Our target was the bacterial UPF0102 protein SAMN05444682_1052.

Its sequence: MSKSLQTGIQGEDVAVQLLKQQGYRIRCRNWRYKNLEVDVIAEEENILVFIEVKTRAHHAYGMPYEFVDAAKQAKLIRAANQYIAANRYGGEIRFDVVSILYSRENNTYNTRLIRDAFWPD

The starting antibody Fv, numbered sequentially along each chain: VH: EVQLEESGGGLVTPGGSLRLSCAASGYDFSKFSMSWVRQTPEKRLEWVAFIRTSGSFISYPDTVKGRFTISRDDAKNTLYLQMSSLQSEDTAMYYCTRNIQRSFIYWGRGTTLTVSS VL: QAVVTQESALTTSPGETVTLTCRSSTGAIGDGQAVNWVQEKPDHLFTGLIGAFFIRAAGVPVRFSGSLIGGKAALTITGAQTEDEAIYFCALGYNRTNVFGGGTKLTVL

Modelled complex:
């Protein structure tokens, strides 16, 4: 297993543990529909949350690793729409980002949870 | 049952200011986005302000941006609209709404603002 | 700057099926665009009928349904009732803004 793939797998597991600590209830991981995917789908109280997990190692200076570009946002919104329709969910939704920086030097993870990170147009 | 009650409307002269309030009950106010929508004397609906939970996103149409401020007090289950530099075109019935997935599902009965000299 | 266009008026009879449409000046309404249908009855009584993704609001009769037809949003009333006489607005979501159509006055004779 490549180091890049291993870091991504460990990052998602770290993200899920953070979300559970924050009171989220995980509905599923790695949800897929055609070319659409969502890393984590969870509930926080009565809100359905679609979560993008971003994991980086050896980060570059100046890169906003919490940023989800417009193309990825559009795909996440389409994915959420499919999930909502399939599950007949009529409540409130939200899009969160979990940003994880893995330090190989210290074998540590720095995590950030960004609630309501973006909103569909 | 969801209940929304607007208040604070009245008669003001051009250039004046007024704050509208919306008391919410029957649901967990802090978990839902809210909007203000107005109906003009010509019977047109115009969205005028939107606020997400926690205040993370606030938006306005260009017609009121810079003059209107939406806010919320989750402890008091109250939505506000602070309006300034009011003009005759702002004359309308103002409604607060609870948004679900960007939809205006629950509406109050409205409060009237009249701007005239 | 988007303009949302609806029929100004439609007439139907009790028991008939009627469809109201909602068009965006920016092009076909697609997935990811919020579509909302709202009913106004006398005396300024507003009720949301169909939420985003065509989900019927709680308590709304099943005769009301929302859909996309030919790049337009549609509100269909299957078996119209006399109490359905009202003004119907659609609202479309754009880049963090919301724009209402001019409303369709539905008469049920």
């Amino acid at each position: 297993m490549s180091k890049s793939l291993q870091t991504g797998i460990q990052g998602e597991d770290v993200a899920v543990q953070l979300l559970k600590q924050q009171g989220y209830r995980i509905r599923c991981r790695n949800w897929r529909y055609k070319n659409l995917e969502v890393d984590v789908i969870a509930e926080e109280e009565n809100i359905l949350v679609f979560i993008e997990v971003k994991t980086r190692a050896h980060h570059a200076y100046g890169m906003p690793y919490e940023f989800v570009d417009a193309a990825k946002q559009a795909k996440l919104i389409r994915a959420a729409n499919q999930y909502i329709a399939a599950n007949r969910y009529g409540g409130e939704i939200r899009f969160d980002v979990v940003s994880i920086l893995y330090s190989r030097e210290n074998n540590t993870y720095n995590t950030r949870l960004i609630r309501d990170a973006f909103w569909p147009d | 049952e969801v209940q929304l009650e607007e208040s604070g409307g009245g008669l003001v002269t051009p250039g004046g200011s007024l704050r509208l309030s919306c008391a919410a009950s029957g649901y967990d106010f802090s978990k839902f986005s809210m909007s203000w929508v107005r109906q003009t004397p010509e019977k047109r609906l115009e969205w005028v302000a939107f606020i997400r939970t926690s205040g993370s996103f606030i938006s306005y149409p260009d017609t009121v941006k810079g003059r209107f401020t939406i806010s919320r007090d989750d402890a008091k289950n109250t939505l506000y609209l602070q309006m300034s530099s009011l003009q005759s075109e702002d004359t309308a019935m103002y409604y607060c709404t609870r948004n679900i997935q960007r939809s205006f599902i629950y509406w109050g009965r409205g409060t009237t603002l009249t701007v005239s000299s | 700057q988007a303009v949302v266009t609806q029929e100004s008026a439609l007439t139907t009879s009790p028991g008939e099926t009627v469809t109201l449409t909602c068009r965006s000046s920016t092009g076909a309404i697609g997935d990811g665009q919020a579509v909302n249908w709202v009913q106004e009855k006398p005396d300024h009584l507003f009720t949301g009928l169909i939420g985003a993704f065509f989900i019927r609001a709680a308590g709304v009769p099943v005769r009301f349904s929302g859909s996309l037809i030919g790049g337009k949003a549609a509100l269909t009333i299957t078996g119209a009732q006399t109490e359905d006489e009202a003004i119907y607005f659609c609202a479309l979501g754009y880049n963090r803004t919301n724009v209402f159509g001019g409303g369709t006055k539905l008469t049920v004779l």

Nothing here was measured: the structures were computed, and the effect of each edit was inferred from those predictions.

Our first candidate, heavy F32E with heavy N99L, showed poorer predicted binding than the starting design. F32 had rested against target E92, which N99 only grazed. The variant could not be placed reliably, so we could only suspect that trading a ring for an acid beside another acid was unfavorable.

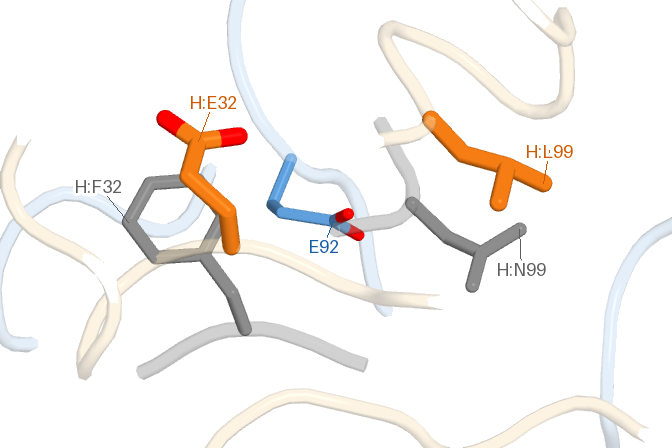
Heavy F32E and N99L near target E92, with old side chains gray, new ones orange and target residues blue. Throughout, dashed lines are the polar contacts of just the one model drawn; a bond that most other predictions lack is treated as absent in the text.

Swapping in heavy S33F and light R96S left the antibody a weaker binder in the model. The original residues had brushed target E92 and D121, respectively. Again the pose was uncertain, and the contacts could not tell us which edit was responsible.

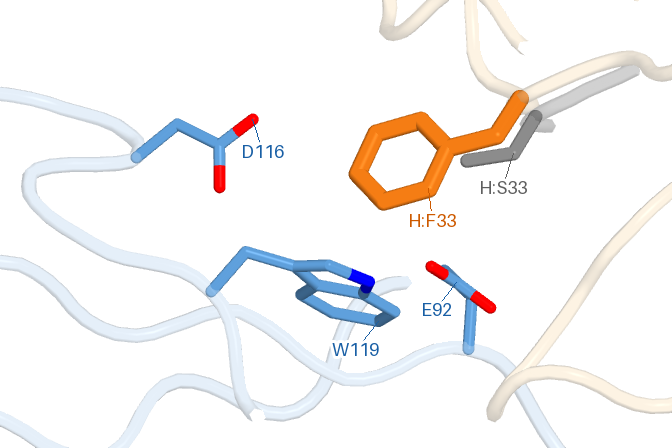
Heavy S33F, laid onto the earlier pose, with target E92, D116 and W119.

According to the prediction, light G32V, Q33R, A34N and R96K together made the binder better at holding the target. In CDR-L1, the glycine had hardly reached target N81, whereas valine nestled against the helical residues A74, I77 and R78. Light positions 33 and 34 had lacked steady contacts; now R33 lay against target D121, and N34 skimmed W119 and P120. Light K96 traded a glancing touch on target D121 for a hydrogen bond to the backbone of D116.

Nearby, light D31 gained a salt bridge to target R78, and heavy S33 a hydrogen bond to target E92, though heavy F50 and F57 lost some packing. The broader light-chain grip probably helped, but no single edit could claim the credit. All four entered the running best.

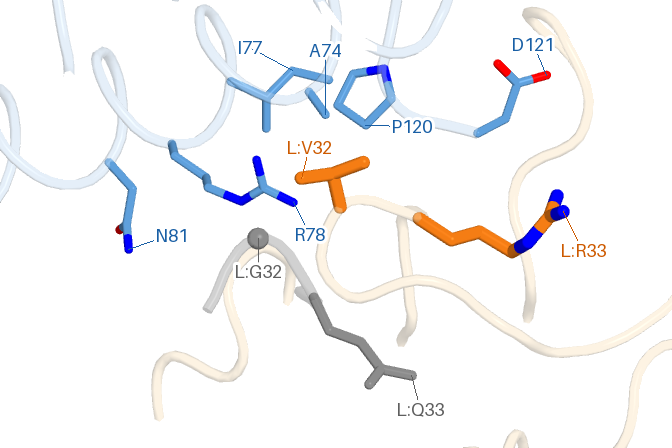
Light G32V and Q33R with target A74, I77, R78 and D121.

Light D31E rendered the binder less potent at binding the target, by prediction. Glutamate kept the salt bridge to target R78 and even packed against it, but light R33 came away from target D121. Perhaps the extra methylene displaced the loop.

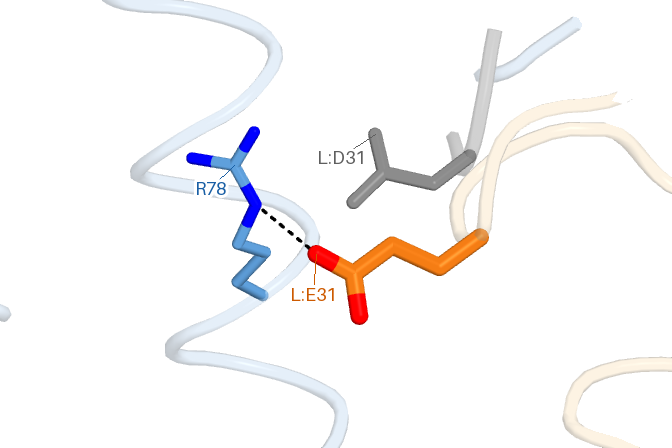
Light D31E beside target R78.

The heavy S33K variant showed poorer computed binding. Serine's hydrogen bond to target E92 gave way to a salt bridge with target D116. That sounded like a good trade, but together with the earlier phenylalanine, it suggested that this position preferred something small.

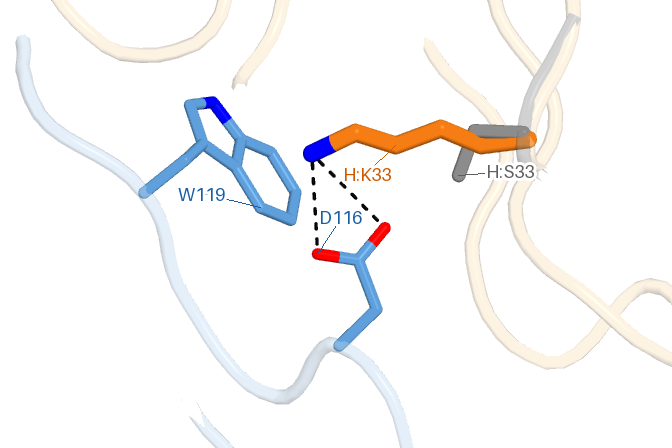
Heavy S33K with target D116 and W119, the old binder laid onto the new pose.

Swapping in light D31L and N95S gave a far weaker predicted binder. D31 had paired with target R78, while the backbone of N95 had hydrogen-bonded to target D121. No dependable pose emerged. Leucine cannot form a salt bridge, which offered a plausible cause, though the two edits were not separated.

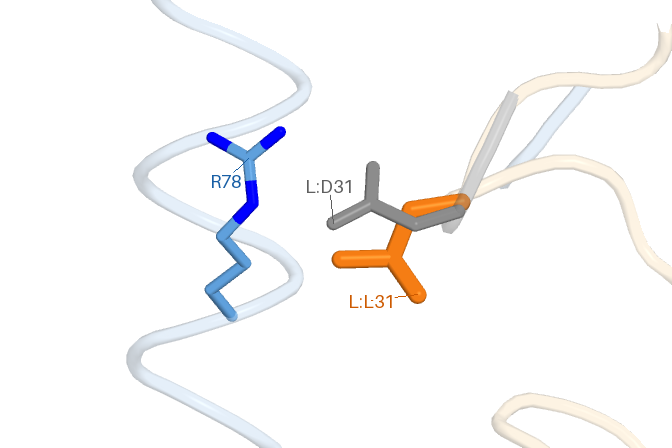
Light D31L, laid onto the earlier pose, beside target R78.

According to the prediction, light G93N made the binder no better or worse at holding the target. This CDR-L3 glycine had only grazed target D121, and asparagine added a hydrogen bond to the backbone of P120. The bond may merely have repaid the cost of shedding water, and we kept the glycine.

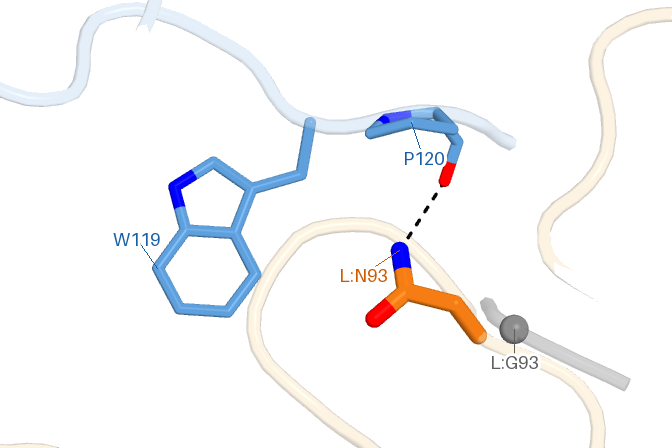
Light G93N with target W119 and P120.

Heavy T53I with light G93L rendered the binder more potent in the model. In CDR-H2, threonine had just reached target I47 and E92; isoleucine packed against both, and neighboring heavy S54 gained a hydrogen bond to target E45. Light L93 settled onto target W119. Both edits seemed to fill loose spots with nonpolar bulk, and the pair joined the running best.

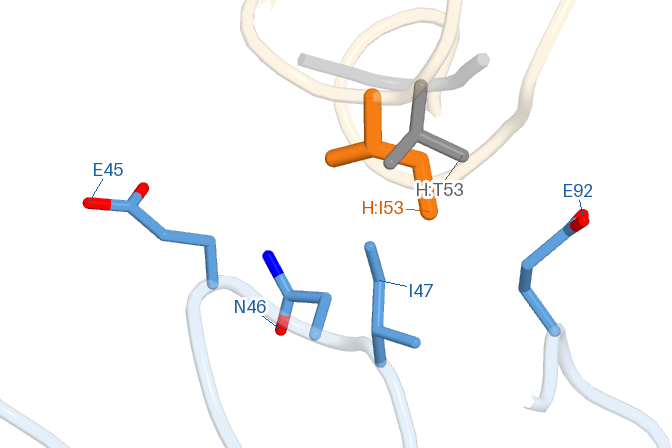
Heavy T53I among target E45, N46, I47 and E92.

The variant with light R33P and F53L showed poorer predicted binding. Arginine had lain against target D121, while proline scarcely met W119. The CDR-L2 phenylalanine had covered target I77, N81, I84 and I93; leucine instead met I77, F95 and W119. The antibody took a different pose altogether, so we could not apportion the loss.

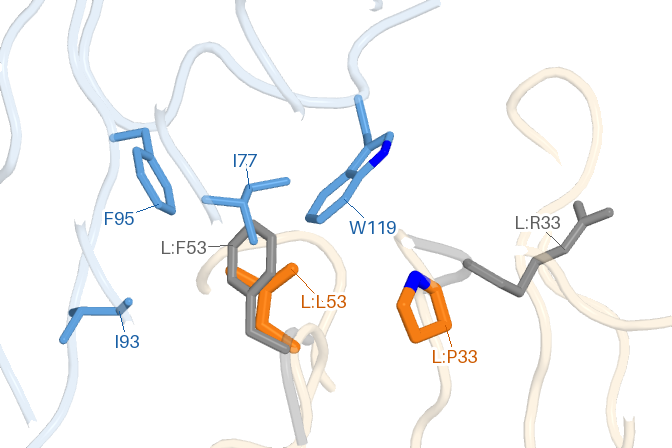
Light F53L and R33P with target I77, I93, F95 and W119, the old binder laid onto the new pose.

Swapping in heavy K31N and N99D with light N34R and K96R left a far weaker binder, as modelled. Heavy position 31 moved from target N46 to I47, and heavy 99 still only brushed target E92. Light R34 found no steady partner, and light R96 lay on target D121, giving up lysine's hold on D116 and W119. The pose shifted, and heavy D28 ended up near target E45, acid against acid. Any of these could have contributed.

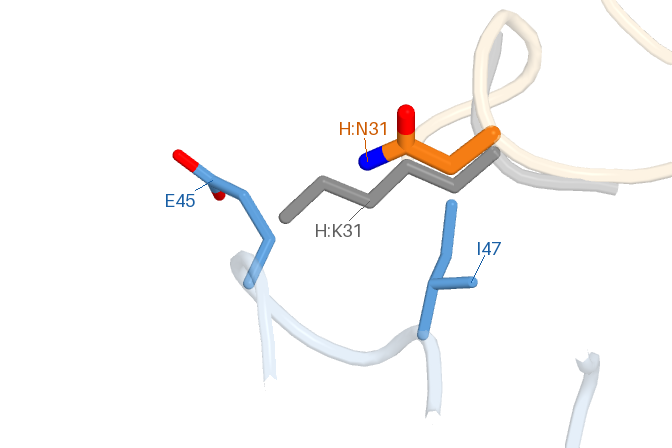
Heavy K31N with target E45 and I47, the old binder laid onto the new pose.

According to the prediction, heavy I53M made the binder worse at holding the target. Isoleucine's packing on target I47 and E92 dwindled to a faint touch on E92, and heavy S54 lost its bond to target E45. Apparently a compact, branched hydrophobe fitted better than a long, flexible one.

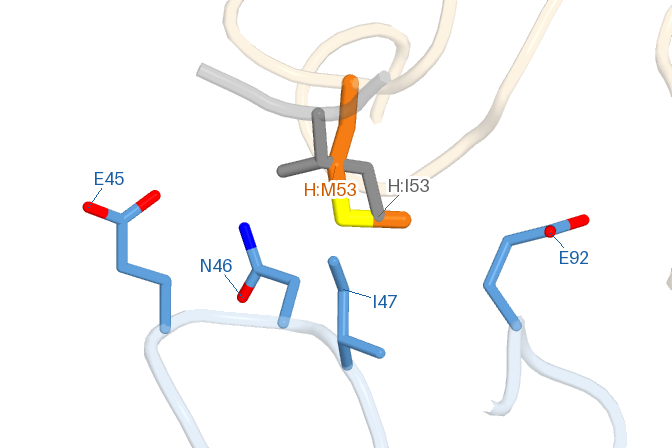
Heavy I53M among target E45, N46, I47 and E92.

Heavy N99D with I100A rendered the binder less potent, by prediction. These CDR-H3 contacts were tenuous before and after: both positions still grazed target E92, while alanine no longer reached G90 and G91. Lost bulk or an acid near E92 might have mattered, but the contacts explained little.

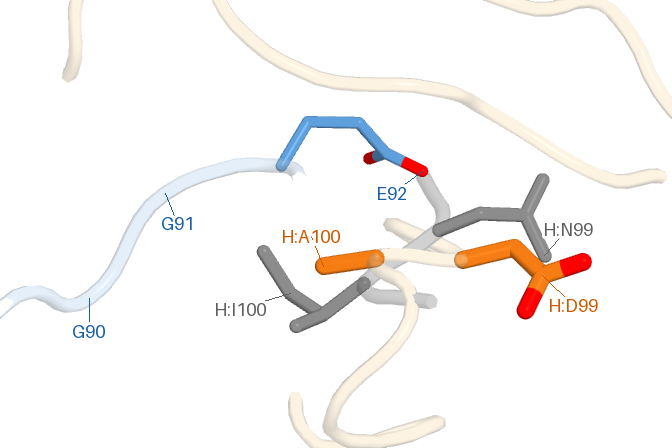
Heavy I100A and N99D with target G90, G91 and E92.

The light D31Y variant showed far poorer computed binding. Tyrosine packed on target I77 and R78 and hydrogen-bonded to N81, yet the salt bridge to R78 was gone, as was the one between heavy R52 and target E92. Taken with glutamate and leucine, this suggested that the site wanted both aspartate's charge and its short reach.

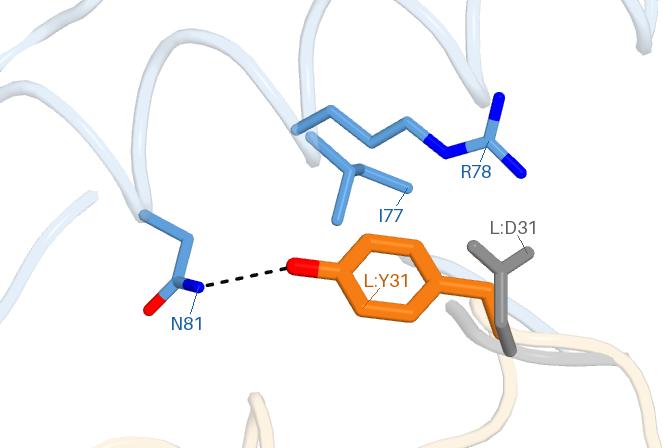
Light D31Y with target I77, R78 and N81.

Swapping in heavy R102K left an about equally good predicted binder. In the running best, this CDR-H3 arginine only skimmed target W119, and lysine did no more with D116. Neither cation seemed to contribute much, and the edit was not kept.

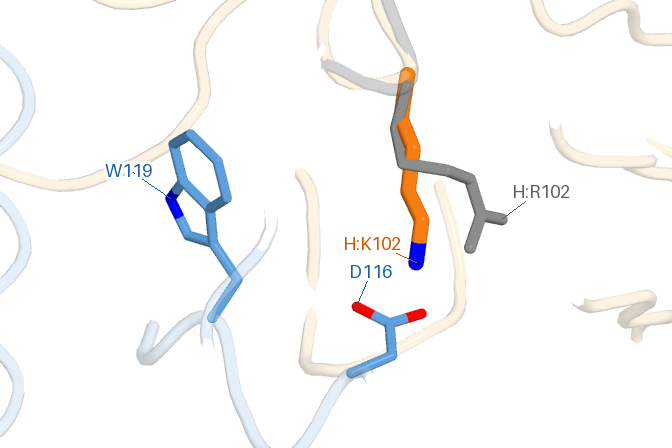
Heavy R102K with target D116 and W119.

According to the prediction, heavy R102F made the binder far better at holding the target. Where arginine had made passing contact with target W119, phenylalanine packed against I93, F95, W119 and P120. Heavy F50 and F57 also closed onto that tryptophan, although light F53 let go of target I84 and I93. A ring evidently suited this hydrophobic patch better than either charged chain, and the edit entered the running best.

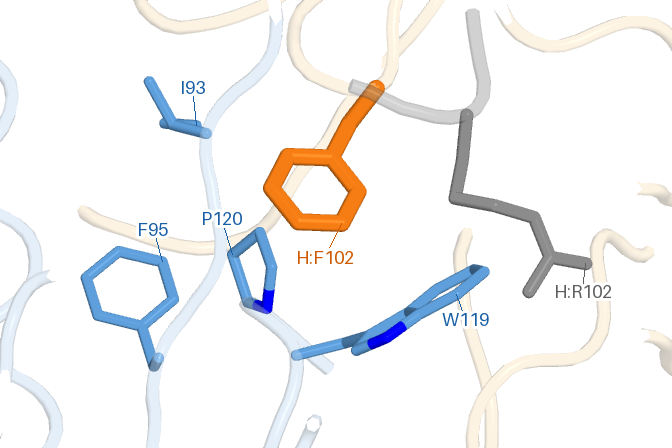
Heavy R102F among target I93, F95, W119 and P120.

Heavy K31Y with I100L rendered the binder neither more nor less potent in the model. Tyrosine leaned on target N46, which lysine had hardly reached, and leucine reproduced isoleucine's packing on target G91 and E92. Heavy Q101 also gained contact with target I84. The added contacts brought no clear benefit, so neither edit was carried forward.

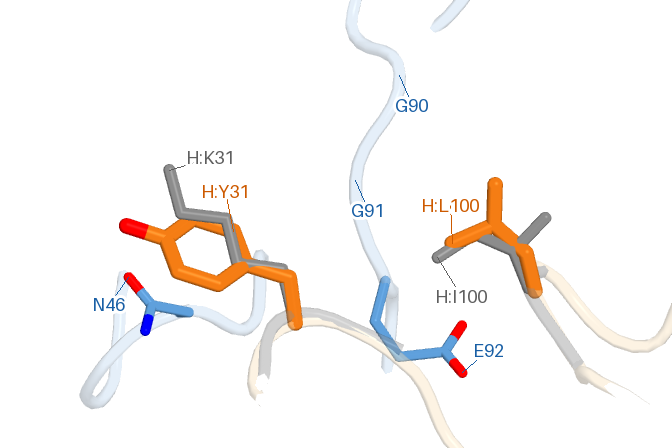
Heavy I100L and K31Y with target N46, G90, G91 and E92.

The best design overall thus carried heavy T53I and R102F with light G32V, Q33R, A34N, G93L and R96K. Its predicted binding was far better than at the start, and its interface was modelled with confidence.

Its sequence: VH: EVQLEESGGGLVTPGGSLRLSCAASGYDFSKFSMSWVRQTPEKRLEWVAFIRISGSFISYPDTVKGRFTISRDDAKNTLYLQMSSLQSEDTAMYYCTRNIQFSFIYWGRGTTLTVSS VL: QAVVTQESALTTSPGETVTLTCRSSTGAIGDVRNVNWVQEKPDHLFTGLIGAFFIRAAGVPVRFSGSLIGGKAALTITGAQTEDEAIYFCALLYNKTNVFGGGTKLTVL

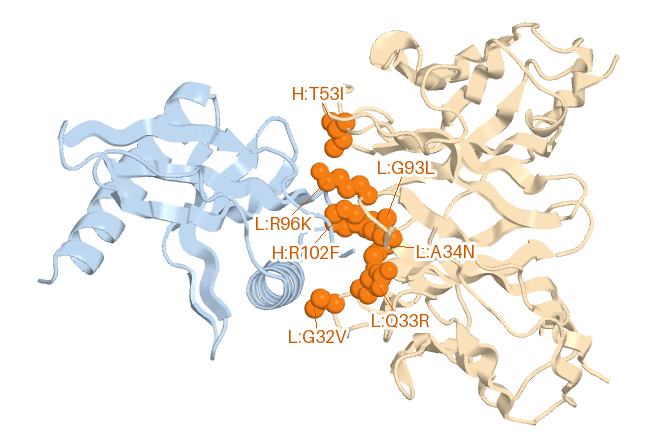
The final complex, with the target pale blue, the binder pale orange and side chains that differ from the start as orange spheres.

So what did this target want? Above all, the predictions favored an aromatic ring at heavy 102, against target I93, F95, W119 and P120, with heavy F50, heavy F57 and light L93 also surrounding the tryptophan. They favored branched hydrophobes at heavy 53 and 100, beside target E92, and a design with light V32 and F53 on the target's helix.

The polar anchors were a short acid at light 31 for target R78, heavy R52 for target E92 and D116, and a small hydrogen-bonding serine at heavy 33. Heavy Q101 and light N34 and K96 held the target's backbone.

The predictions argued against lengthening or neutralizing light D31, enlarging heavy S33, putting methionine at heavy 53, or settling for a cation at heavy 102. They also warned against trusting a new hydrogen bond or salt bridge for its own sake, especially when it came at the expense of an existing one.